Shaping a helical minibinder against the flagellar chaperone FliS

The target is the flagellar secretion chaperone FliS from an unclassified Candidatus Riflebacteria: MNNPYNQKAAYRKTQVETASPEALILMLYDGALRFIGQAEIAFEEKNIEQISNLLLRIQAIFAELMTALDKEKGGEIAVNLERLYVFFLEKLGDANIKKDVAPLLEIKPLIQNLRNTWEMAMQRHQNSAPAAPPRPRLNVAV

The starting design is an 84-residue minibinder: DILELLRERLASMTGDGEPYRIQRRIFEQLVEAAESSDSPESYDIIADLLRLANGFDDEDDVDERRERYREFLKEMDEDDFFDD

A model of the two together, with the target as the first chain:
Amino acid sequence: MNNPYNQKAAYRKTQVETASPEALILMLYDGALRFIGQAEIAFEEKNIEQISNLLLRIQAIFAELMTALDKEKGGEIAVNLERLYVFFLEKLGDANIKKDVAPLLEIKPLIQNLRNTWEMAMQRHQNSAPAAPPRPRLNVAV
Amino acid sequence: DILELLRERLASMTGDGEPYRIQRRIFEQLVEAAESSDSPESYDIIADLLRLANGFDDEDDVDERRERYREFLKEMDEDDFFDD
């Protein structure tokens, strides 16, 4: 990492600058899940403005993930991920238009399962080195 | 063993409807790729497929991707951006 004078903001900036591609994807999934949790609270509070803002942020994450897919190199897996992301975007829109949490709760377990699968693959790949497991990888695949 | 973990997740995917079928198919493809490979390192095969599917390879502009993701993560790093 860097010098020990880290502030909270400097610490998070350093994590992103040194994160591997795999860690970046996992961070986006974790962000989406965190926003989902906050949106569930906003629904309970009937905070319409916060519901809309949070659902739009979640949509932006999945729109970015969908745009980044490489269907030539990723083949059918990338095609099927795209189909799932389209489904998520539609359900997020439904939840926002109807102010109904149910479509959000429907997609949450699907998102969690993808995130856990990606984390599992990342941890095993990183553990091929004998060193103690670091948090985000400092090595970037560049 | 990632193959065994993926098979266990497949067995636990009992939801009905097209999104669950699509997700199950993704996991089946990961298992099939790892089983059909001559490589004894199923983890590396699965990780490579997931990297490639998500548009990460060594020839892409990873730095540009990292910068875009930093903007999303910056917004996430604020603890209470709507909590007041």

All the structures and changes in binding that follow come from computation, not experiment.

Let's look at the site. The binder's first two helices lie against the target's L84, L110, N113 and M120. Its third reaches the target's I77 and W118, and its fourth covers the target's L24, I25 and L28, with E64 alongside. Each step mutates the baseline, meaning the best design so far. Residues belong to the binder unless marked as the target's.

1. We begin with R9H, Q29F and F72H, which together are predicted to be harmless, though no help. H9 trades the target's N116 for hydrogen bonds to its N113 and T117. F29 gives up hydrogen bonds to target E76 and N80, and H72 loses target L28. Gains and losses may cancel, and the baseline stays.

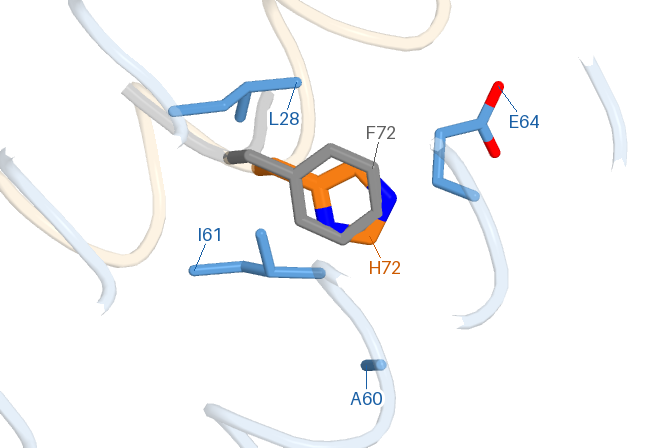
F72H near target L28, A60, I61 and E64, with the old side chain gray, the new one orange and target residues blue. Only one of the repeated predictions is pictured each time, with dashes for its possible hydrogen bonds; some don't hold up in repeat predictions, and the text doesn't count them.

2. Y43M, Y69H and D77E rank lower and are dropped. M43 adds target A121 to its contacts, and H69 keeps the tyrosine's neighbors while hydrogen bonding to target E64. E77, however, loses the salt bridge that aspartate made with target R12. That could be the cost, but it isn't tested alone.

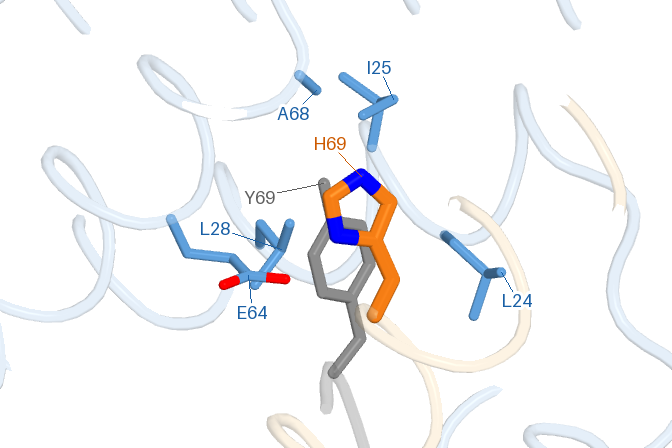
Y69H among target L24, I25, L28 and E64.

3. Next come R9I, Q23E and F56M, and they are predicted to stabilize the complex. I9 moves from target N116 to N113. E23 loses a hydrogen bond to the backbone of target L110, but keeps the one to N113 and reaches L114. M56 extends the phenylalanine's contacts with target P21 and I25 to E22 and W118, perhaps because a flexible chain fits there more easily. All three enter the baseline.

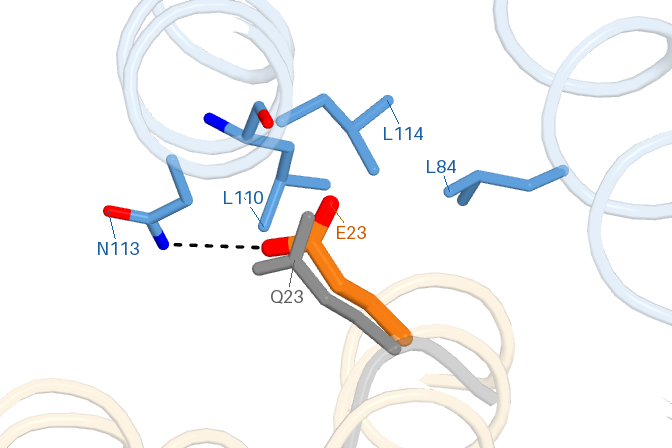
Q23E beside target L84, L110, N113 and L114.

4. With L52K, D77M and D80V, the design is more likely to bind, by the model. K52, like the leucine, only grazes the target. Both aspartates were doing little in this baseline; now M77 brushes target M27 and G31, and V80 rests on target F35. Nonpolar side chains plausibly suit that surface better than carboxylates. We carry the trio forward.

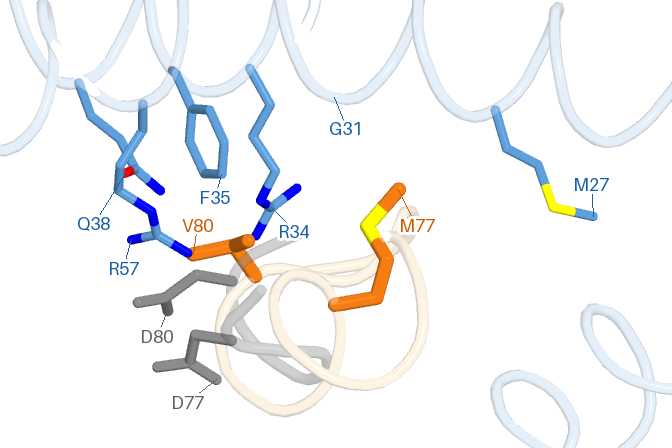
D80V and D77M near target M27, G31, R34 and F35.

5. E67R, Y69H and F82E leave the ranking about level, so the baseline stands. Position 67 makes no lasting contact either way. H69 again hydrogen bonds to target E64, this time losing I25, L65 and A68, while E82 pairs its backbone with target Y11 and K13. So histidine at 69 can be tolerated, and may not explain step 2.

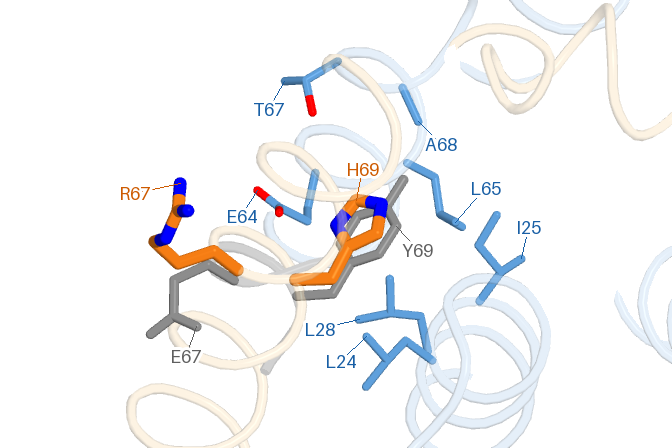
Y69H and E67R, with target L24, I25, L28, E64 and A68.

6. I26L, L49K and D58E are predicted to be very harmful, and we discard them. The model cannot place this variant reliably, so we have only the old contacts: I26 against target N80 and L81, L49 against I77, and D58 grazing K73. Putting a charge beside the target's nonpolar I77 is one suspect.

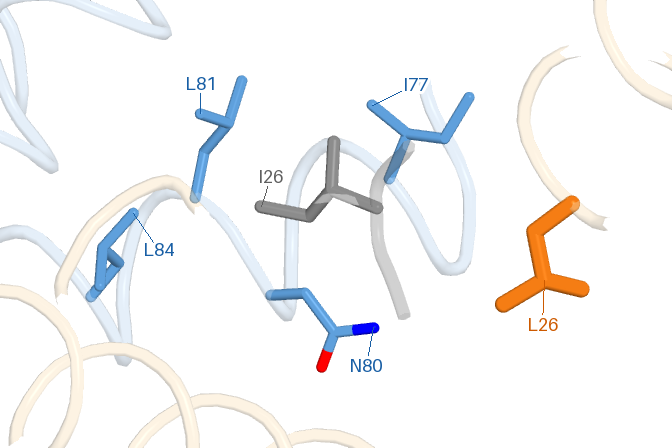
I26L laid onto the earlier design's pose, near target I77, N80, L81 and L84.

7. For I9V, R65K and F82L, the score is essentially unmoved, and so is the baseline. V9 still meets target N113, K65 still meets target A68, and L82 only skims target Y11, where phenylalanine had no stable partner. These conservative swaps seem to preserve what matters.

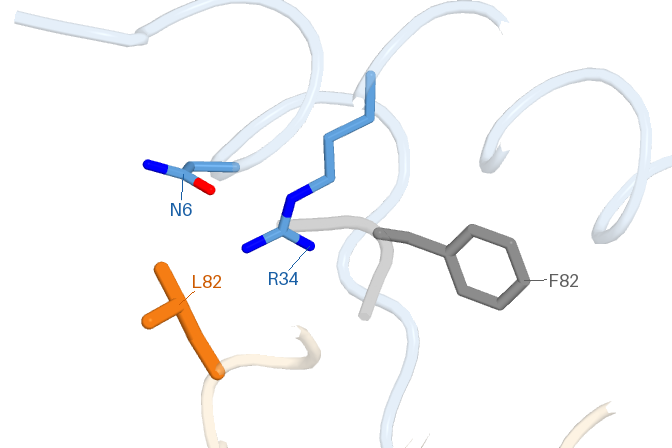
F82L with target N6 and R34, the old binder laid onto the new pose.

8. D1R, R66K and F72L rank far lower and are set aside. R1 settles on target M120, and K66 keeps target P21 and L24. L72 holds target L28 but exchanges A60 and I61 for E64. Since histidine was tolerated at 72, a flat ring may matter there. Elsewhere, D57 loses its salt bridge to target K73, but that also happened harmlessly in step 5.

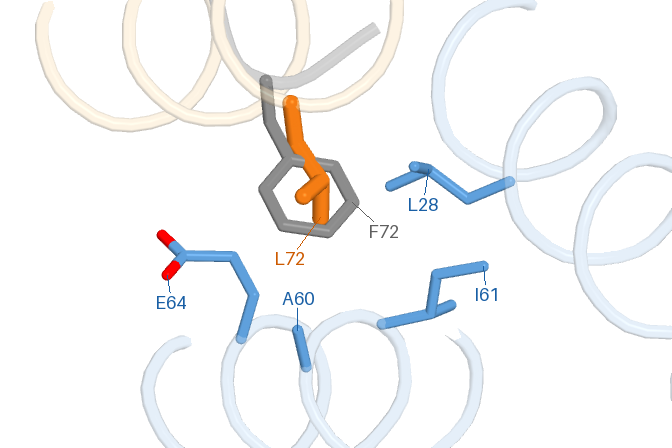
F72L facing target L28, A60, I61 and E64.

9. Now take E18D, A53V and V80M: the result is inferior by the score, and isn't kept. The shorter D18 loses the salt bridge to target R83. V53 adds target G74 and I77 to alanine's contact with A78, and M80 spreads from target F35 to G31 and R34. More contact need not mean a better fit: L49 loses target I77, which hints at crowding from V53.

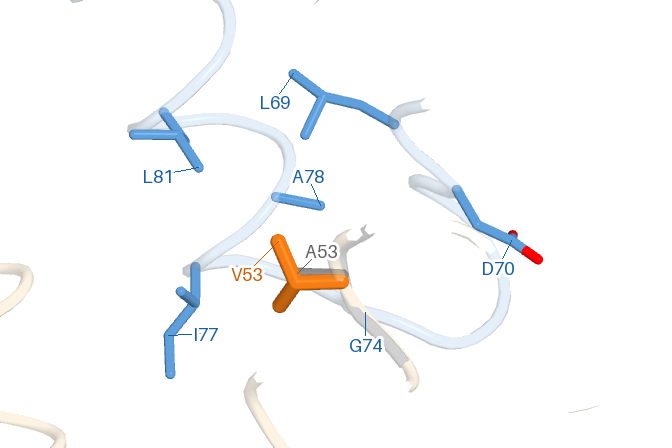
A53V among target D70, G74, I77 and A78.

10. G17S, V62A and F81I are predicted to be helpful, and become part of the baseline. S17 comes just within reach of target E106, while A62 eases off target P21. I81 keeps target V16 and swaps Y11 and R12 for K13, and neighboring F82 gains target A9. The tail may sit better, though the contacts don't single out a cause.

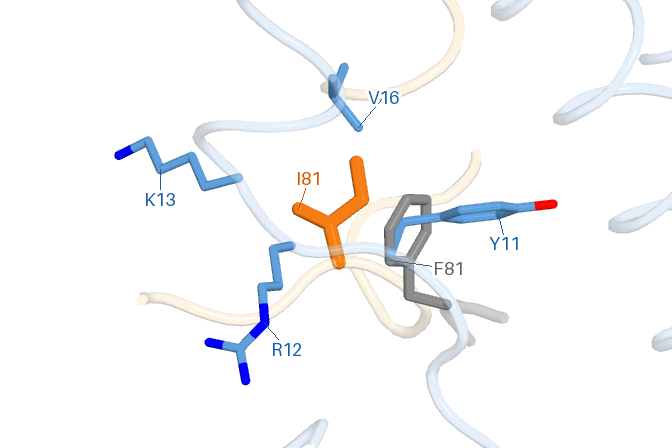
F81I near target Y11, R12, K13 and V16, the old binder laid onto the new pose.

11. E23L, L49E and D58K are predicted to destabilize the complex severely, so the baseline holds. L23 keeps the surrounding target leucines but cannot hydrogen bond to N113. E49 nearly lets go of target I77, and K58 meets target D70. Both charges tried at 49 now accompany steep drops, suggesting it needs to be nonpolar, although 58 changed both times too.

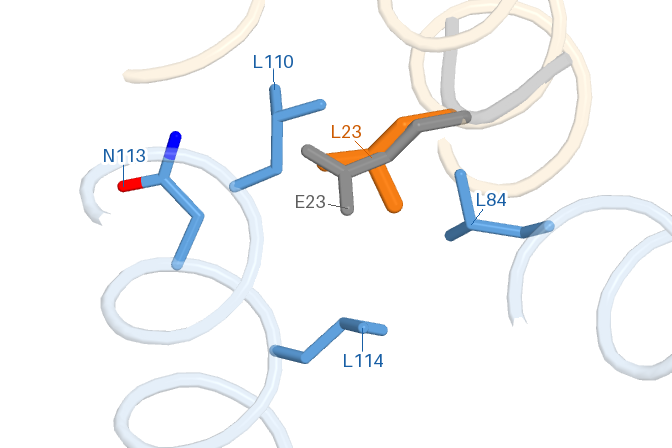
E23L beside target L84, L110, N113 and L114.

12. After S17M, L30I and A53L, the binder is much less likely to bind, by the model, and we leave them behind. M17 loses serine's faint touch on target E106, and I30 shifts from target I77 to W118. L53 keeps its backbone hydrogen bond to target D70 and, like valine earlier, presses on I77. There is probably room here only for a small side chain.

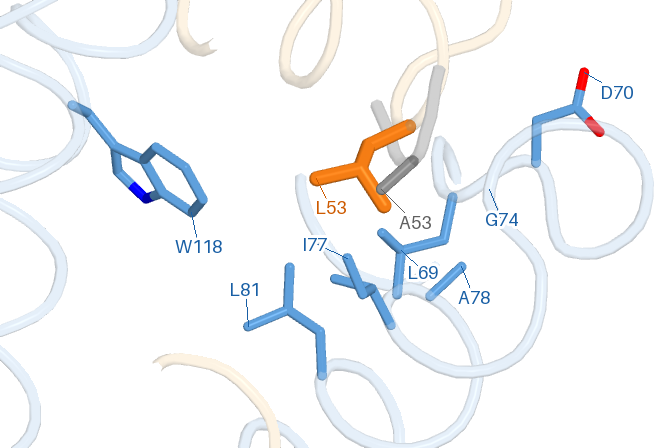
A53L among target D70, I77, A78 and L81.

13. I9L, S17R and Q29V come out roughly even with the baseline, which remains. L9 keeps target N113, and R17 forms a salt bridge with target E106. V29 retains target I77 but loses the hydrogen bonds to E76 and N80. As in step 1, those bonds look dispensable, unless the other mutations compensate.

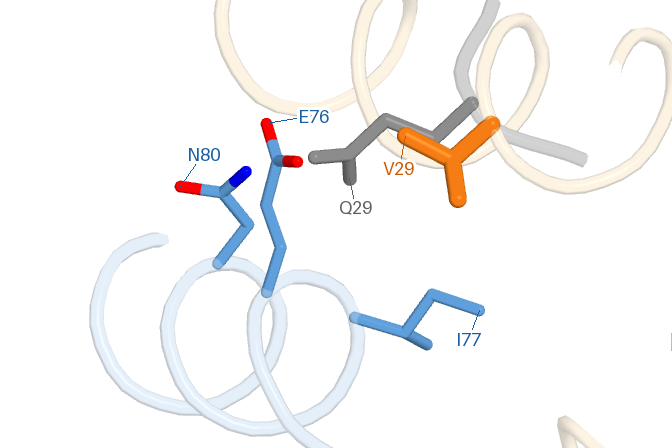
Q29V near target E76, I77 and N80.

14. F27Y, D58E and D79S rank lower, and none is retained. Y27 replaces packing against target L114 with a hydrogen bond to its backbone. E58 gains a salt bridge to target K73, while S79 reduces one with target R57 to a hydrogen bond. Burying a hydroxyl or weakening that charge pair might outweigh the gain.

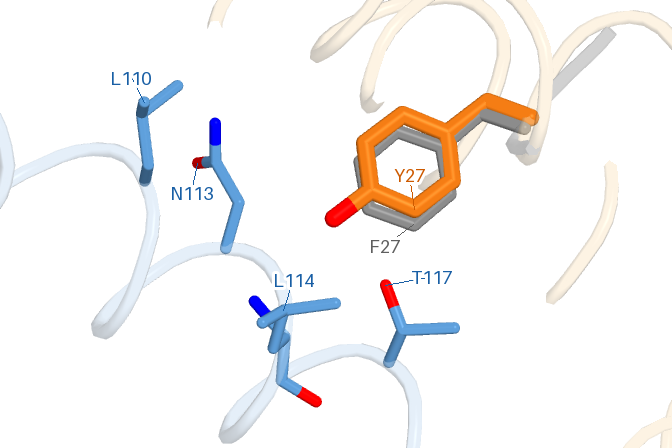
F27Y facing target L110, N113, L114 and T117.

15. E18L, D44T and A47H are predicted to be harmless but bring no benefit, so we keep the baseline. L18 leaves target F87, and T44 loses a hydrogen bond to target H125. H47 touches target A121 and H125 just as alanine did. This edge of the interface appears forgiving.

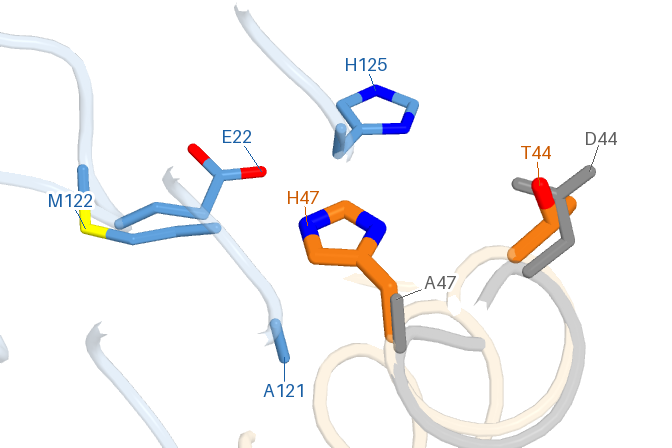
A47H and D44T near target A121, M122 and H125.

16. The variant with I22Q, S39K and M56W is far inferior by the score, and goes no further. Q22 keeps its neighbors and adds hydrogen bonds to target N80, but puts a polar amide against target L84 and F87. W56 meets the same residues as methionine with much more bulk, and position 39 stays out of contact. Polarity at 22 or crowding at 56 could be responsible.

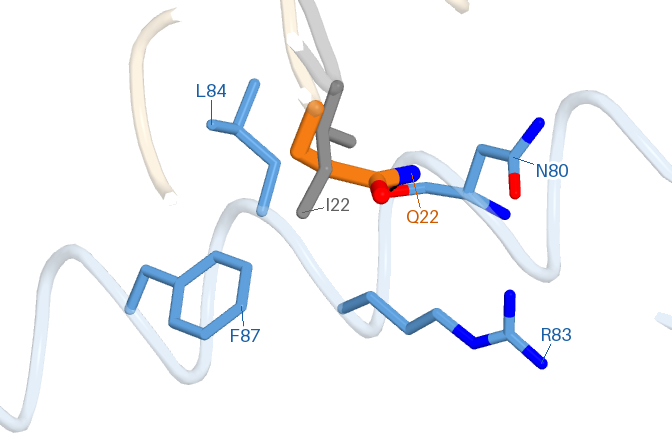
I22Q against target N80, R83, L84 and F87.

17. Y43H, A47N and R66E are predicted to be harmful, and are not adopted. H43 leaves target R124 for backbone hydrogen bonds to M120 and A121. N47 also bonds to the backbone of target A121 but stops packing there and on H125. E66 keeps target P21 while losing S20 and L24. The new hydrogen bonds apparently don't repay the lost packing.

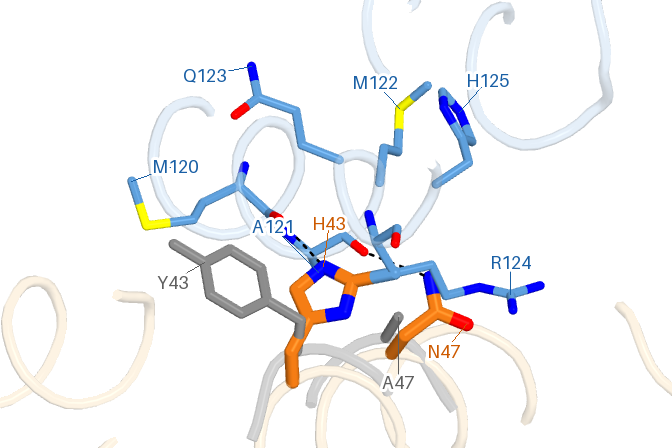
Y43H and A47N beside target M120, A121, R124 and H125.

The best design is therefore the one from step 10, carrying the mutations of steps 3, 4 and 10. It ranks far higher than the start, and the model is confident in its interface: DILELLREILASMTGDSEPYRIERRIFEQLVEAAESSDSPESYDIIADLLRKANGMDDEDDADERRERYREFLKEMMEDVIFDD

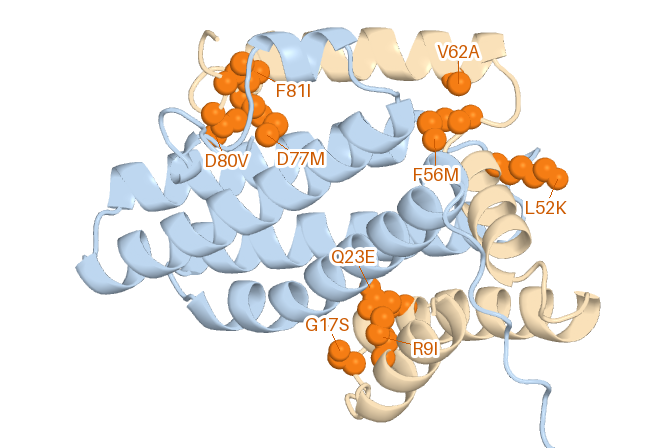
The whole final complex, with the target pale blue, the binder pale orange and side chains that differ from the start as orange spheres.

So what does this target want? Mutations always came in groups, so these are inferences. The predictions favor nonpolar packing at I22 against target L84 and F87, F27 against target L114, and L49 against target I77. They favor a hydrogen-bonding side chain at 23 for target N113, an aliphatic one at 9, a small one at 53, and methionine at 56 between target P21 and W118.

Further along, they favor arginine at 66, rings at 69 and 72 over target L28, and nonpolar M77, V80 and I81 against target F35 and V16, with D79 paired to target R57. They disfavor charge at 49, extra bulk at 53 or 56, and polar groups at 22 or 27, even when these offer a new hydrogen bond.